# Editing a nanobody against peptidase M52

The target was peptidase M52, a hydrogen uptake protein from Pseudomonadota.

Target sequence: MNSRRLVIGIGNSDRADDGAGPAAARALMLDSPVDTSIIESSGDPGSLIEQLTGSDAVFFVDACASGAAAGTVHRFAVSEEPLPEIFGAVSTHGLGLGTALELARMMGVLPETVVVFGIEAESFETGLPLSPAVASATEVVAIRIRDELAQLSA

Starting nanobody, numbered sequentially along the chain: QVQLVESGGGSVQAGGSLRLSCAASGYTFNIVAMGWFRQAPGKEREGVAALIKENGSPYYADSVKGRFTVSLDNAKNTVYLQMNSLKPEDTALYYCAALTPRLLPGGSISFKSYWGQGTQVTVSA

Predicted starting complex, target first:
Amino acid sequence: MNSRRLVIGIGNSDRADDGAGPAAARALMLDSPVDTSIIESSGDPGSLIEQLTGSDAVFFVDACASGAAAGTVHRFAVSEEPLPEIFGAVSTHGLGLGTALELARMMGVLPETVVVFGIEAESFETGLPLSPAVASATEVVAIRIRDELAQLSA
Amino acid sequence: QVQLVESGGGSVQAGGSLRLSCAASGYTFNIVAMGWFRQAPGKEREGVAALIKENGSPYYADSVKGRFTVSLDNAKNTVYLQMNSLKPEDTALYYCAALTPRLLPGGSISFKSYWGQGTQVTVSA
Repeated sequence: MNSRRLVIGIGNSDRADDGAGPAAARALMLDSPVDTSIIESSGDPGSLIEQLTGSDAVFFVDACASGAAAGTVHRFAVSEEPLPEIFGAVSTHGLGLGTALELARMMGVLPETVVVFGIEAESFETGLPLSPAVASATEVVAIRIRDELAQLSA
Repeated sequence: QVQLVESGGGSVQAGGSLRLSCAASGYTFNIVAMGWFRQAPGKEREGVAALIKENGSPYYADSVKGRFTVSLDNAKNTVYLQMNSLKPEDTALYYCAALTPRLLPGGSISFKSYWGQGTQVTVSA
């Protein structure tokens, strides 16, 4: 996949709201934006670095638990040196994502545009579907990403 | 807090092999990744290979894919770079780097990198 733009939904669909990232990715796949690759990922840092290589922009969607109401959407732009702040210990995949991004920066393969969307989770219970608030938030984030990709123009 | 010492550099003819080692000491518990970088005279330092300590996939620059292999001995906190099919273009000072997370107030994470002094690799045509 050598698209100039990349969307990565991080999470595990078998664990309730940890499926938020994958759900947002699948919503975008229904009508994929031009020149955009959309993938699901477990959050493994080595795989993330390889996926980032060659892209001009990447959008991540991940579940988080920071104490805000379920379905709350956070947006974090990661565009500056030194290492950008990310969701930290409150994201289910924050340390792995941060490691991948910093390694990508050091190796010279970090995209010019890096955005992380965090969706506040209600539950991570195995076997449950997305909660209603999180399901609604994944749709909102998919629309936001589609709009932001259109603004990047190509 | 982390010290890195590279070894294994030297001179070889094109087509030859070398194996670099980088031993980490100090507060090594917090290392999440290690990697190799190189700098030829008059050029900017470039990334060569990296490895995530927690069983992540290794990363390689395109110029070395298929020729170089990075590996980690967790018990010794030592990363290796096996360099095969060496070319004159691989001539450079090779640096080891290690990456540690810092948890900031408010739950944000930042990272600090540590660097060795380097080991020279010279490949004759």

All structures here were predicted, and the binding outcomes were computed from them rather than measured.

## 1. Ser108 to Gln, Phe111 to Leu

In the nanobody's CDR3, Ser108 rested on target Glu85, while Phe111 covered target Leu83, Leu95, Gly98, Thr99 and Glu102. Computed binding went down against the starting design, which remained the baseline. Gln108 only grazed Glu85, and Leu111 kept just Glu102, suggesting that leucine was too small to replace the ring.

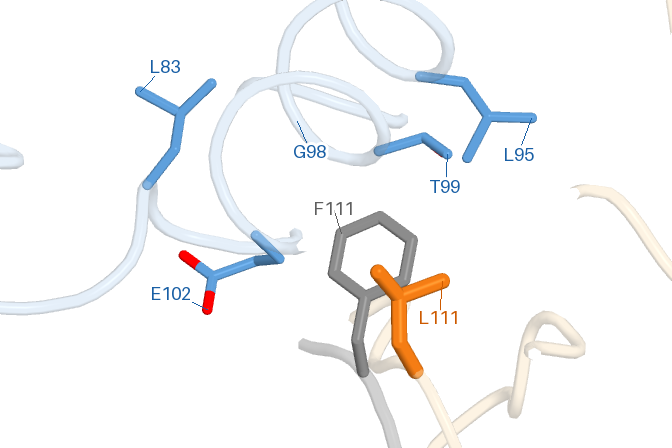
Phe111 to Leu, with the old side chain gray, the new one orange, and target Leu83, Leu95, Gly98, Thr99 and Glu102 blue. Throughout, dashed lines are the polar contacts of just the one model drawn; the text counts only contacts that most of the models share.

## 2. Tyr59 to Arg, Ile109 to Val

Tyr59 in CDR2 lay against target Ile49 and Met107, and Ile109 in CDR3 against target Gly88, Gly94 and Leu95. The variant was predicted to bind much more weakly. Arg59 kept Ile49 but lost Met107, and the new valine merely brushed target Leu83 and Glu85. Both sites gave up nonpolar packing, so either could have been responsible.

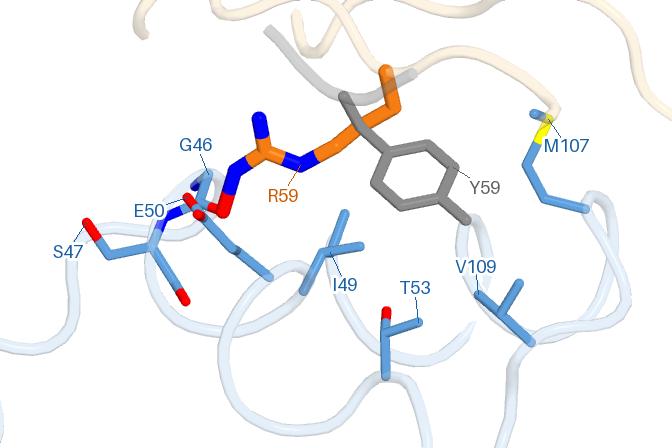
Tyr59 to Arg, with target residues including Ile49, Glu50, Thr53 and Met107.

## 3. Gly107 to Leu, Phe111 to Lys

Gly107 in CDR3 made a backbone hydrogen bond with target Ala89, and Phe111 occupied its patch around target Gly98. The predicted loss was large. Leu107 found no stable partner, while Lys111 kept target Thr99 and Glu102 and formed a salt bridge with Glu85. Binder Pro101 and Ile109 also left target Leu95. The bridge and some new CDR2 contacts apparently could not repay the disturbed CDR3 packing.

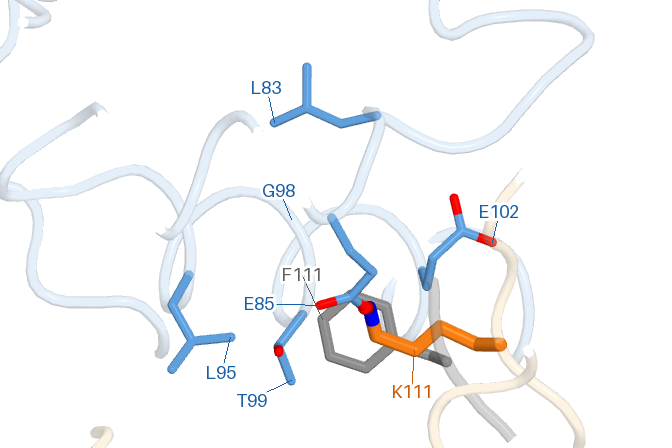
Phe111 to Lys, with target residues including Glu85, Leu95, Thr99 and Glu102.

## 4. Ser108 to Gly, Phe111 to Met

These edits replaced the serine on target Glu85 and the ring spanning target Leu83 to Glu102. Computed binding was essentially unchanged, and the baseline stayed. Gly108 lightly touched target Gly88, Met111 held Gly98, Thr99 and Glu102, and binder Tyr59 gained target Thr53 and Val109. Methionine may have been a passable substitute for the ring, or the glycine may have offset its cost.

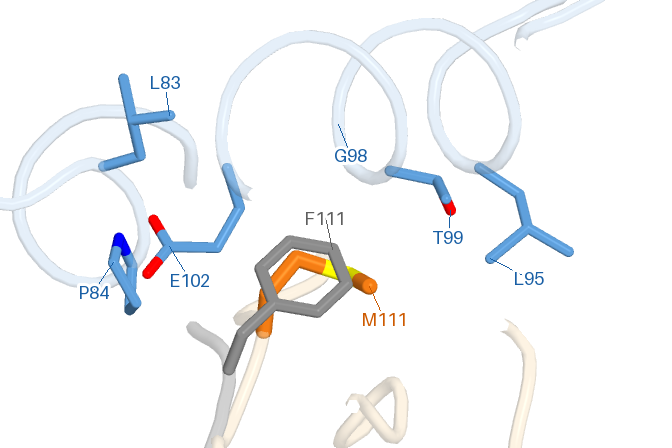
Phe111 to Met, with target residues including Leu83, Gly98, Thr99 and Glu102.

## 5. Tyr59 to Gly, Leu99 to Val

Tyr59 contacted target Ile49 and Met107, and Leu99 in CDR3 leaned on target Glu102. This pair came out far behind in the prediction. The nanobody could not be placed reliably, leaving no contacts to interpret, although removing a whole aromatic side chain was plausibly costly.

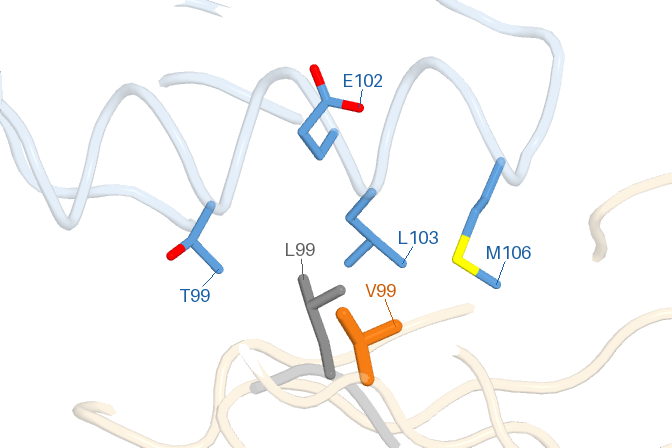
Leu99 to Val, with target Thr99, Glu102, Leu103 and Met106.

## 6. Leu99 to Tyr, Leu103 to Pro

Leu99 touched target Glu102, whereas the nanobody's own Leu103, also in CDR3, had no consistent target contact. Computed binding fell sharply, again without a trustworthy model of the complex. Tyrosine might have crowded the interface, or proline might have distorted the loop.

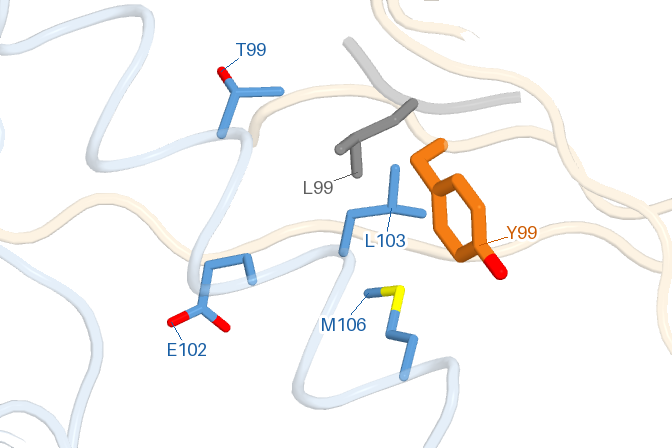
Leu99 to Tyr, with target Thr99, Glu102, Leu103 and Met106.

## 7. Pro101 to Ala, Ser108 to Gly

Within CDR3, Pro101 sat on target Leu95 and Ser108 on target Glu85. The variant was predicted to bind more tightly and became the baseline. Both smaller residues only skimmed the target, but binder Leu99 gained target Met106, and binder Tyr59 traded target Ile49 for Val109. The local contacts did not explain the gain; perhaps a more flexible loop let its larger side chains settle better.

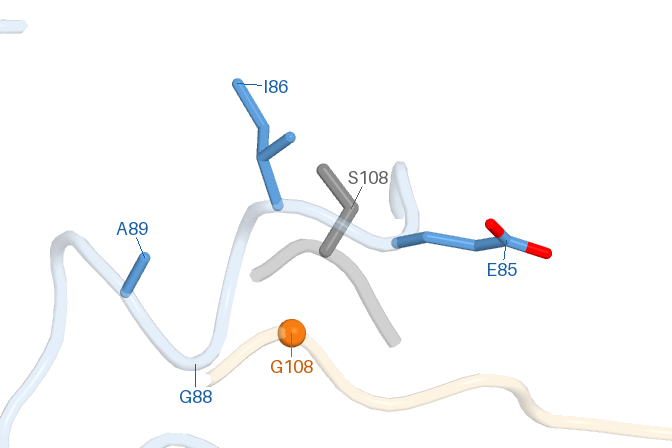
Ser108 to Gly, with target Glu85, Ile86, Gly88 and Ala89.

## 8. Asn55 to Asp, Ser110 to Arg

Asn55 in CDR2 grazed target Asp44, and Ser110 in CDR3 lay against target Glu85. Together the edits were predicted to boost binding, and both were carried into the baseline. Arg110 kept the packing on Glu85 and added a salt bridge. That seemed the likelier source of the gain, since Asp55 put a negative charge beside the negative Asp44, but neither edit was tested alone.

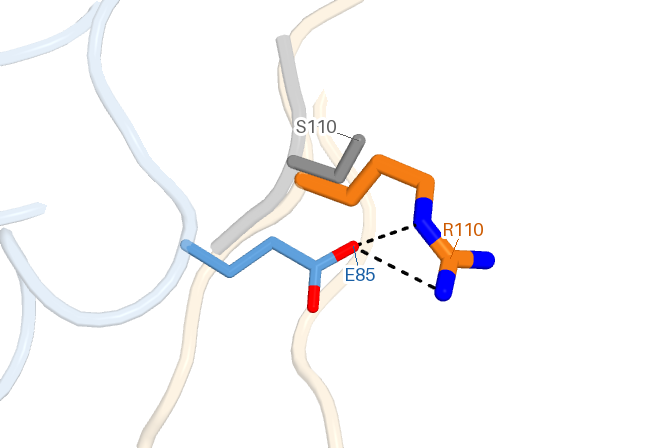
Ser110 to Arg, with target Glu85.

## 9. Leu99 to Val, Gly108 to Glu

Leu99 now touched target Thr99, Glu102 and Met106, while Gly108 just reached target Glu85. A large predicted loss followed. Val99 exchanged target Thr99 for Leu103, and Glu108 brushed target Ile86. Binder Ile109 lost both target Gly94 and a backbone hydrogen bond to Glu85. Replacing a flexible glycine with an acid near Glu85 may have displaced the loop, though the shorter valine could also have mattered.

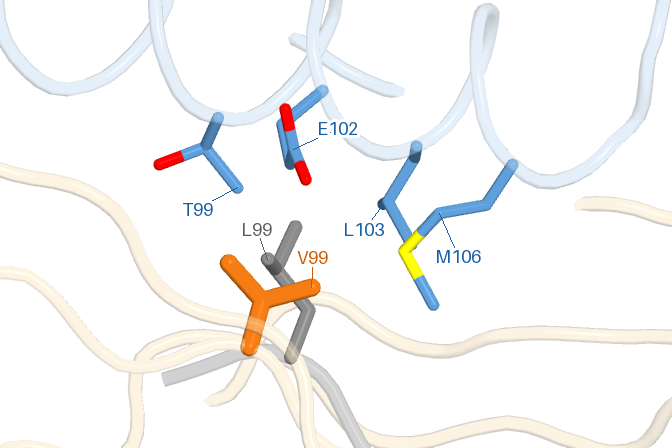
Leu99 to Val, with target Thr99, Glu102, Leu103 and Met106.

## 10. Ser57 to Arg, Phe111 to Leu

Ser57 in CDR2 made glancing contact with target Gly46, and Phe111 covered target Leu83, Gly98, Thr99 and Glu102. The variant came out behind in the prediction. Arg57 formed salt bridges with target Asp44 and Glu50 and a hydrogen bond with Ser47, but Leu111 retained only Gly98. Polar contacts must compete with water, and these probably did not make up for the ring.

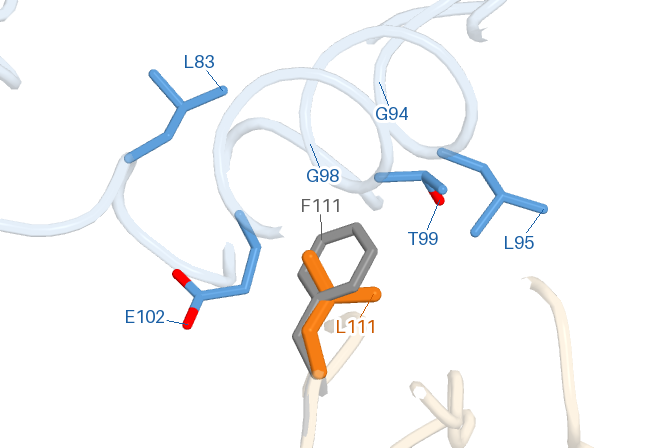
Phe111 to Leu, with target residues including Leu83, Gly98, Thr99 and Glu102.

## 11. Val32 to Ala, Phe111 to Tyr

Val32 in CDR1 rested on target Thr99, which also belonged to the patch under Phe111. Computed binding went down. Ala32 scarcely reached Thr99. Tyr111 kept most of the ring's contacts and hydrogen-bonded to the target backbone at Leu95 and Thr99, but lost Leu83, while binder Ile109 lost target Gly94. The cost could have come from accommodating the hydroxyl or from trimming the valine.

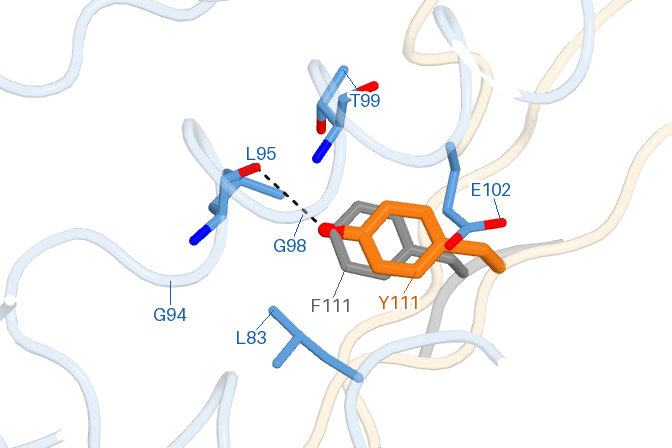
Phe111 to Tyr, with target residues including Leu83, Gly94, Leu95 and Thr99.

## 12. Glu54 to Asp, Asp55 to Ser

In CDR2, Glu54 brushed target Pro45, and Asp55 sat near the like charge of target Asp44. Predicted binding held level, and neither edit was kept. Asp54 had no lasting contact, and Ser55 grazed target Gly46. Removing the apparent repulsion brought no net benefit, suggesting that it had cost little.

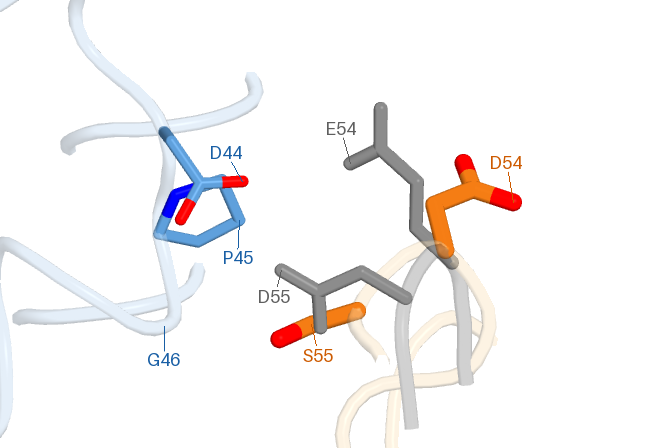
Glu54 to Asp and Asp55 to Ser, with target Asp44, Pro45 and Gly46.

## 13. Val32 to Ala, Arg110 to Ser

Val32 contacted target Thr99, and Arg110 was paired with target Glu85. The edits were predicted to diminish binding. Both replacements barely reached those partners, and the salt bridge disappeared. This fitted a useful role for the arginine, although its loss could not be separated from that of the valine.

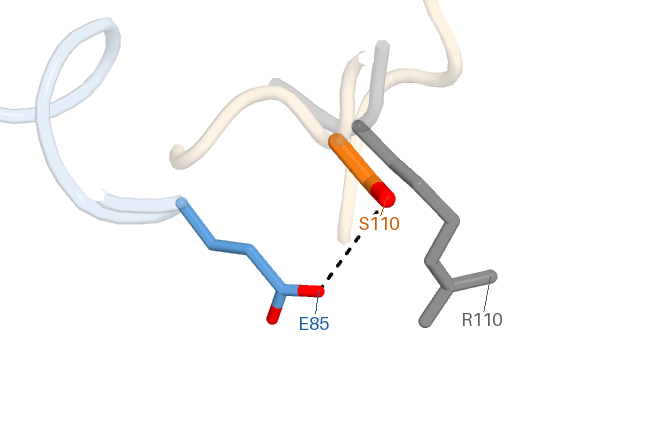
Arg110 to Ser, with target Glu85.

## 14. Ala101 to Met, Phe111 to Asn

Ala101 lightly touched target Leu95, and Phe111 lay across target Leu83, Gly98, Thr99 and Glu102. The result was a predicted loss. Asn111 kept only Glu102, while Met101 reached Gly98, Thr99 and Glu102, and binder Leu99 lost Thr99. Covering that surface from another position apparently did not replace the phenylalanine's fit.

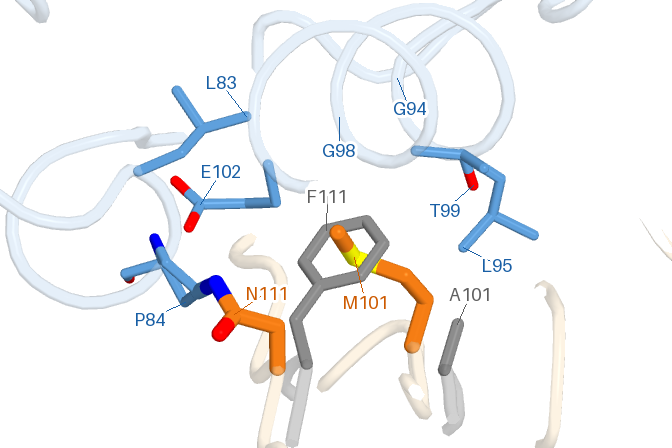
Ala101 to Met and Phe111 to Asn, with target residues including Leu95, Gly98, Thr99 and Glu102.

## 15. Leu99 to Lys, Arg110 to Gly

Leu99 nestled against target Thr99, Glu102 and Met106, and Arg110 bridged to target Glu85. Computed binding dropped steeply. Lys99 formed a salt bridge with Glu102 but lost Thr99, and Gly110 had no stable contact. Binder Phe111 also left target Leu83, and binder Ser113 left Met106. The new charge pair seemed a poor exchange for the old one and the surrounding packing.

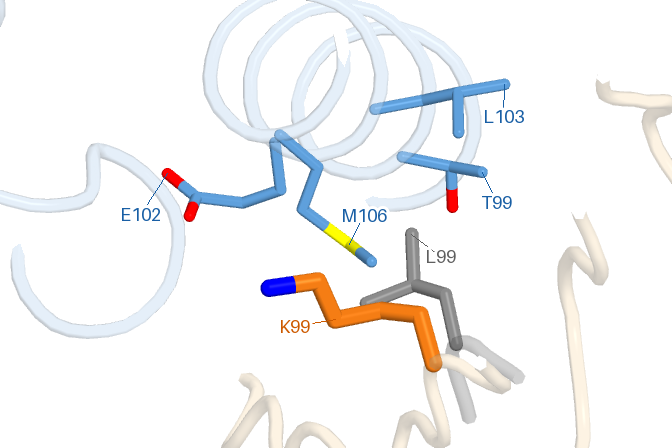
Leu99 to Lys, with target Thr99, Glu102, Leu103 and Met106.

## 16. Leu99 to Lys, Arg110 to Asn

The leucine on target Thr99, Glu102 and Met106 was again replaced along with the arginine on Glu85. This variant too was predicted to bind far more weakly. Lys99 paired with Glu102, Asn110 found no partner, and binder Ile109 and Phe111 lost target Gly94 and Leu83, respectively. Since variant 13 removed the arginine with a smaller penalty, the lysine probably contributed.

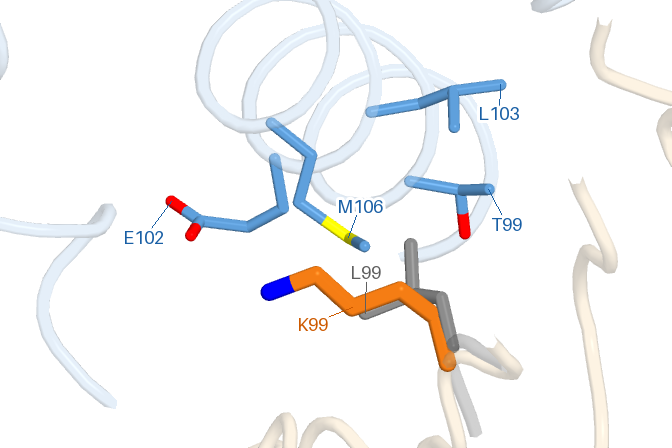
Leu99 to Lys beside target Thr99, Glu102, Leu103 and Met106.

## 17. Asp55 to Arg, Gly107 to Tyr

Asp55 lay close to target Asp44, and Gly107 skimmed target Gly88 and Ala89. The prediction put this variant behind the baseline. Arg55 grazed Asp44 without forming a salt bridge, Tyr107 settled on Ala89, and binder Phe111 traded target Leu83 for Leu95. The contacts gave no clear explanation, though the loop may have preferred glycine at 107, consistent with variant 3.

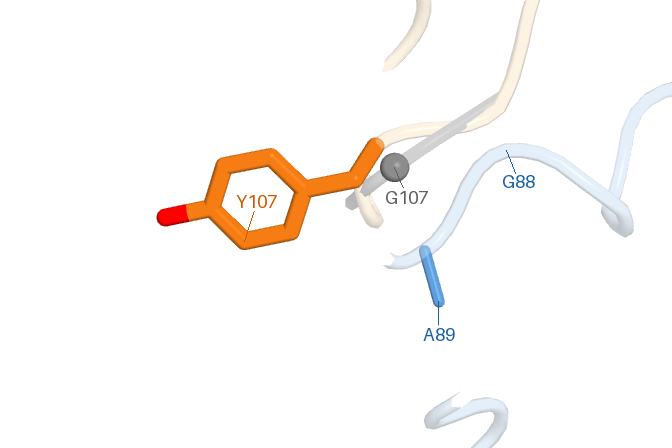
Gly107 to Tyr, with target Gly88 and Ala89.

## 18. Ala97 to Val, Ile109 to Val

Ala97 in CDR3 just reached target Met106. Ile109 lay on target Gly88, Gly94 and Leu95, with a backbone hydrogen bond to Glu85. Computed binding declined. Val97 made fuller contact with Met106, but binder Leu99 lost it. The valine at 109 kept the hydrogen bond and none of the packing, suggesting, as in variant 2, that isoleucine's extra carbon mattered.

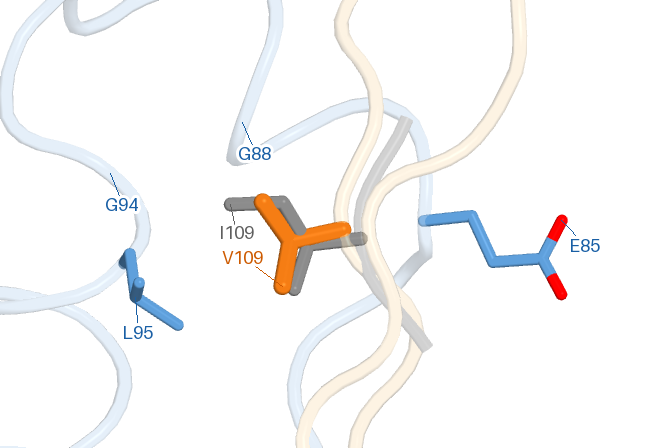
Ile109 to Val, with target Glu85, Gly88, Gly94 and Leu95.

## The final design and what the target favored

The best design was variant 8, carrying Asn55 to Asp, Pro101 to Ala, Ser108 to Gly and Ser110 to Arg. It was predicted to bind much more tightly than the starting nanobody, with a confidently modelled interface.

Final sequence: QVQLVESGGGSVQAGGSLRLSCAASGYTFNIVAMGWFRQAPGKEREGVAALIKEDGSPYYADSVKGRFTVSLDNAKNTVYLQMNSLKPEDTALYYCAALTARLLPGGGIRFKSYWGQGTQVTVSA

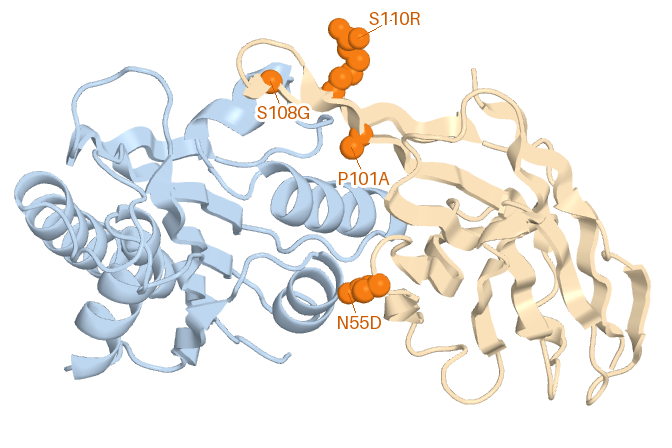
The final complex, with the target pale blue, the nanobody pale orange, and side chains that differ from the start as orange spheres.

The predictions favored nonpolar packing along the target's helical surface from Gly94 to Met107. In the binder, that meant leucine at 99, isoleucine at 109 and phenylalanine at 111, where only methionine appeared without a net loss. Binder Tyr59 and Val32 extended the packing, and the unedited Phe37, Ala50 and Trp115 helped cover target Met106 and Met107. Around this core, the predictions preferred small binder residues at 101, 107 and 108, and arginine at 110 facing target Glu85.

Because edits came in pairs, these individual preferences remained inferences. The predictions argued against shortening the core side chains, putting charges at binder positions 59, 99 or 111, or adding bulk at the loop glycines. New salt bridges never rescued a variant that had given up core packing.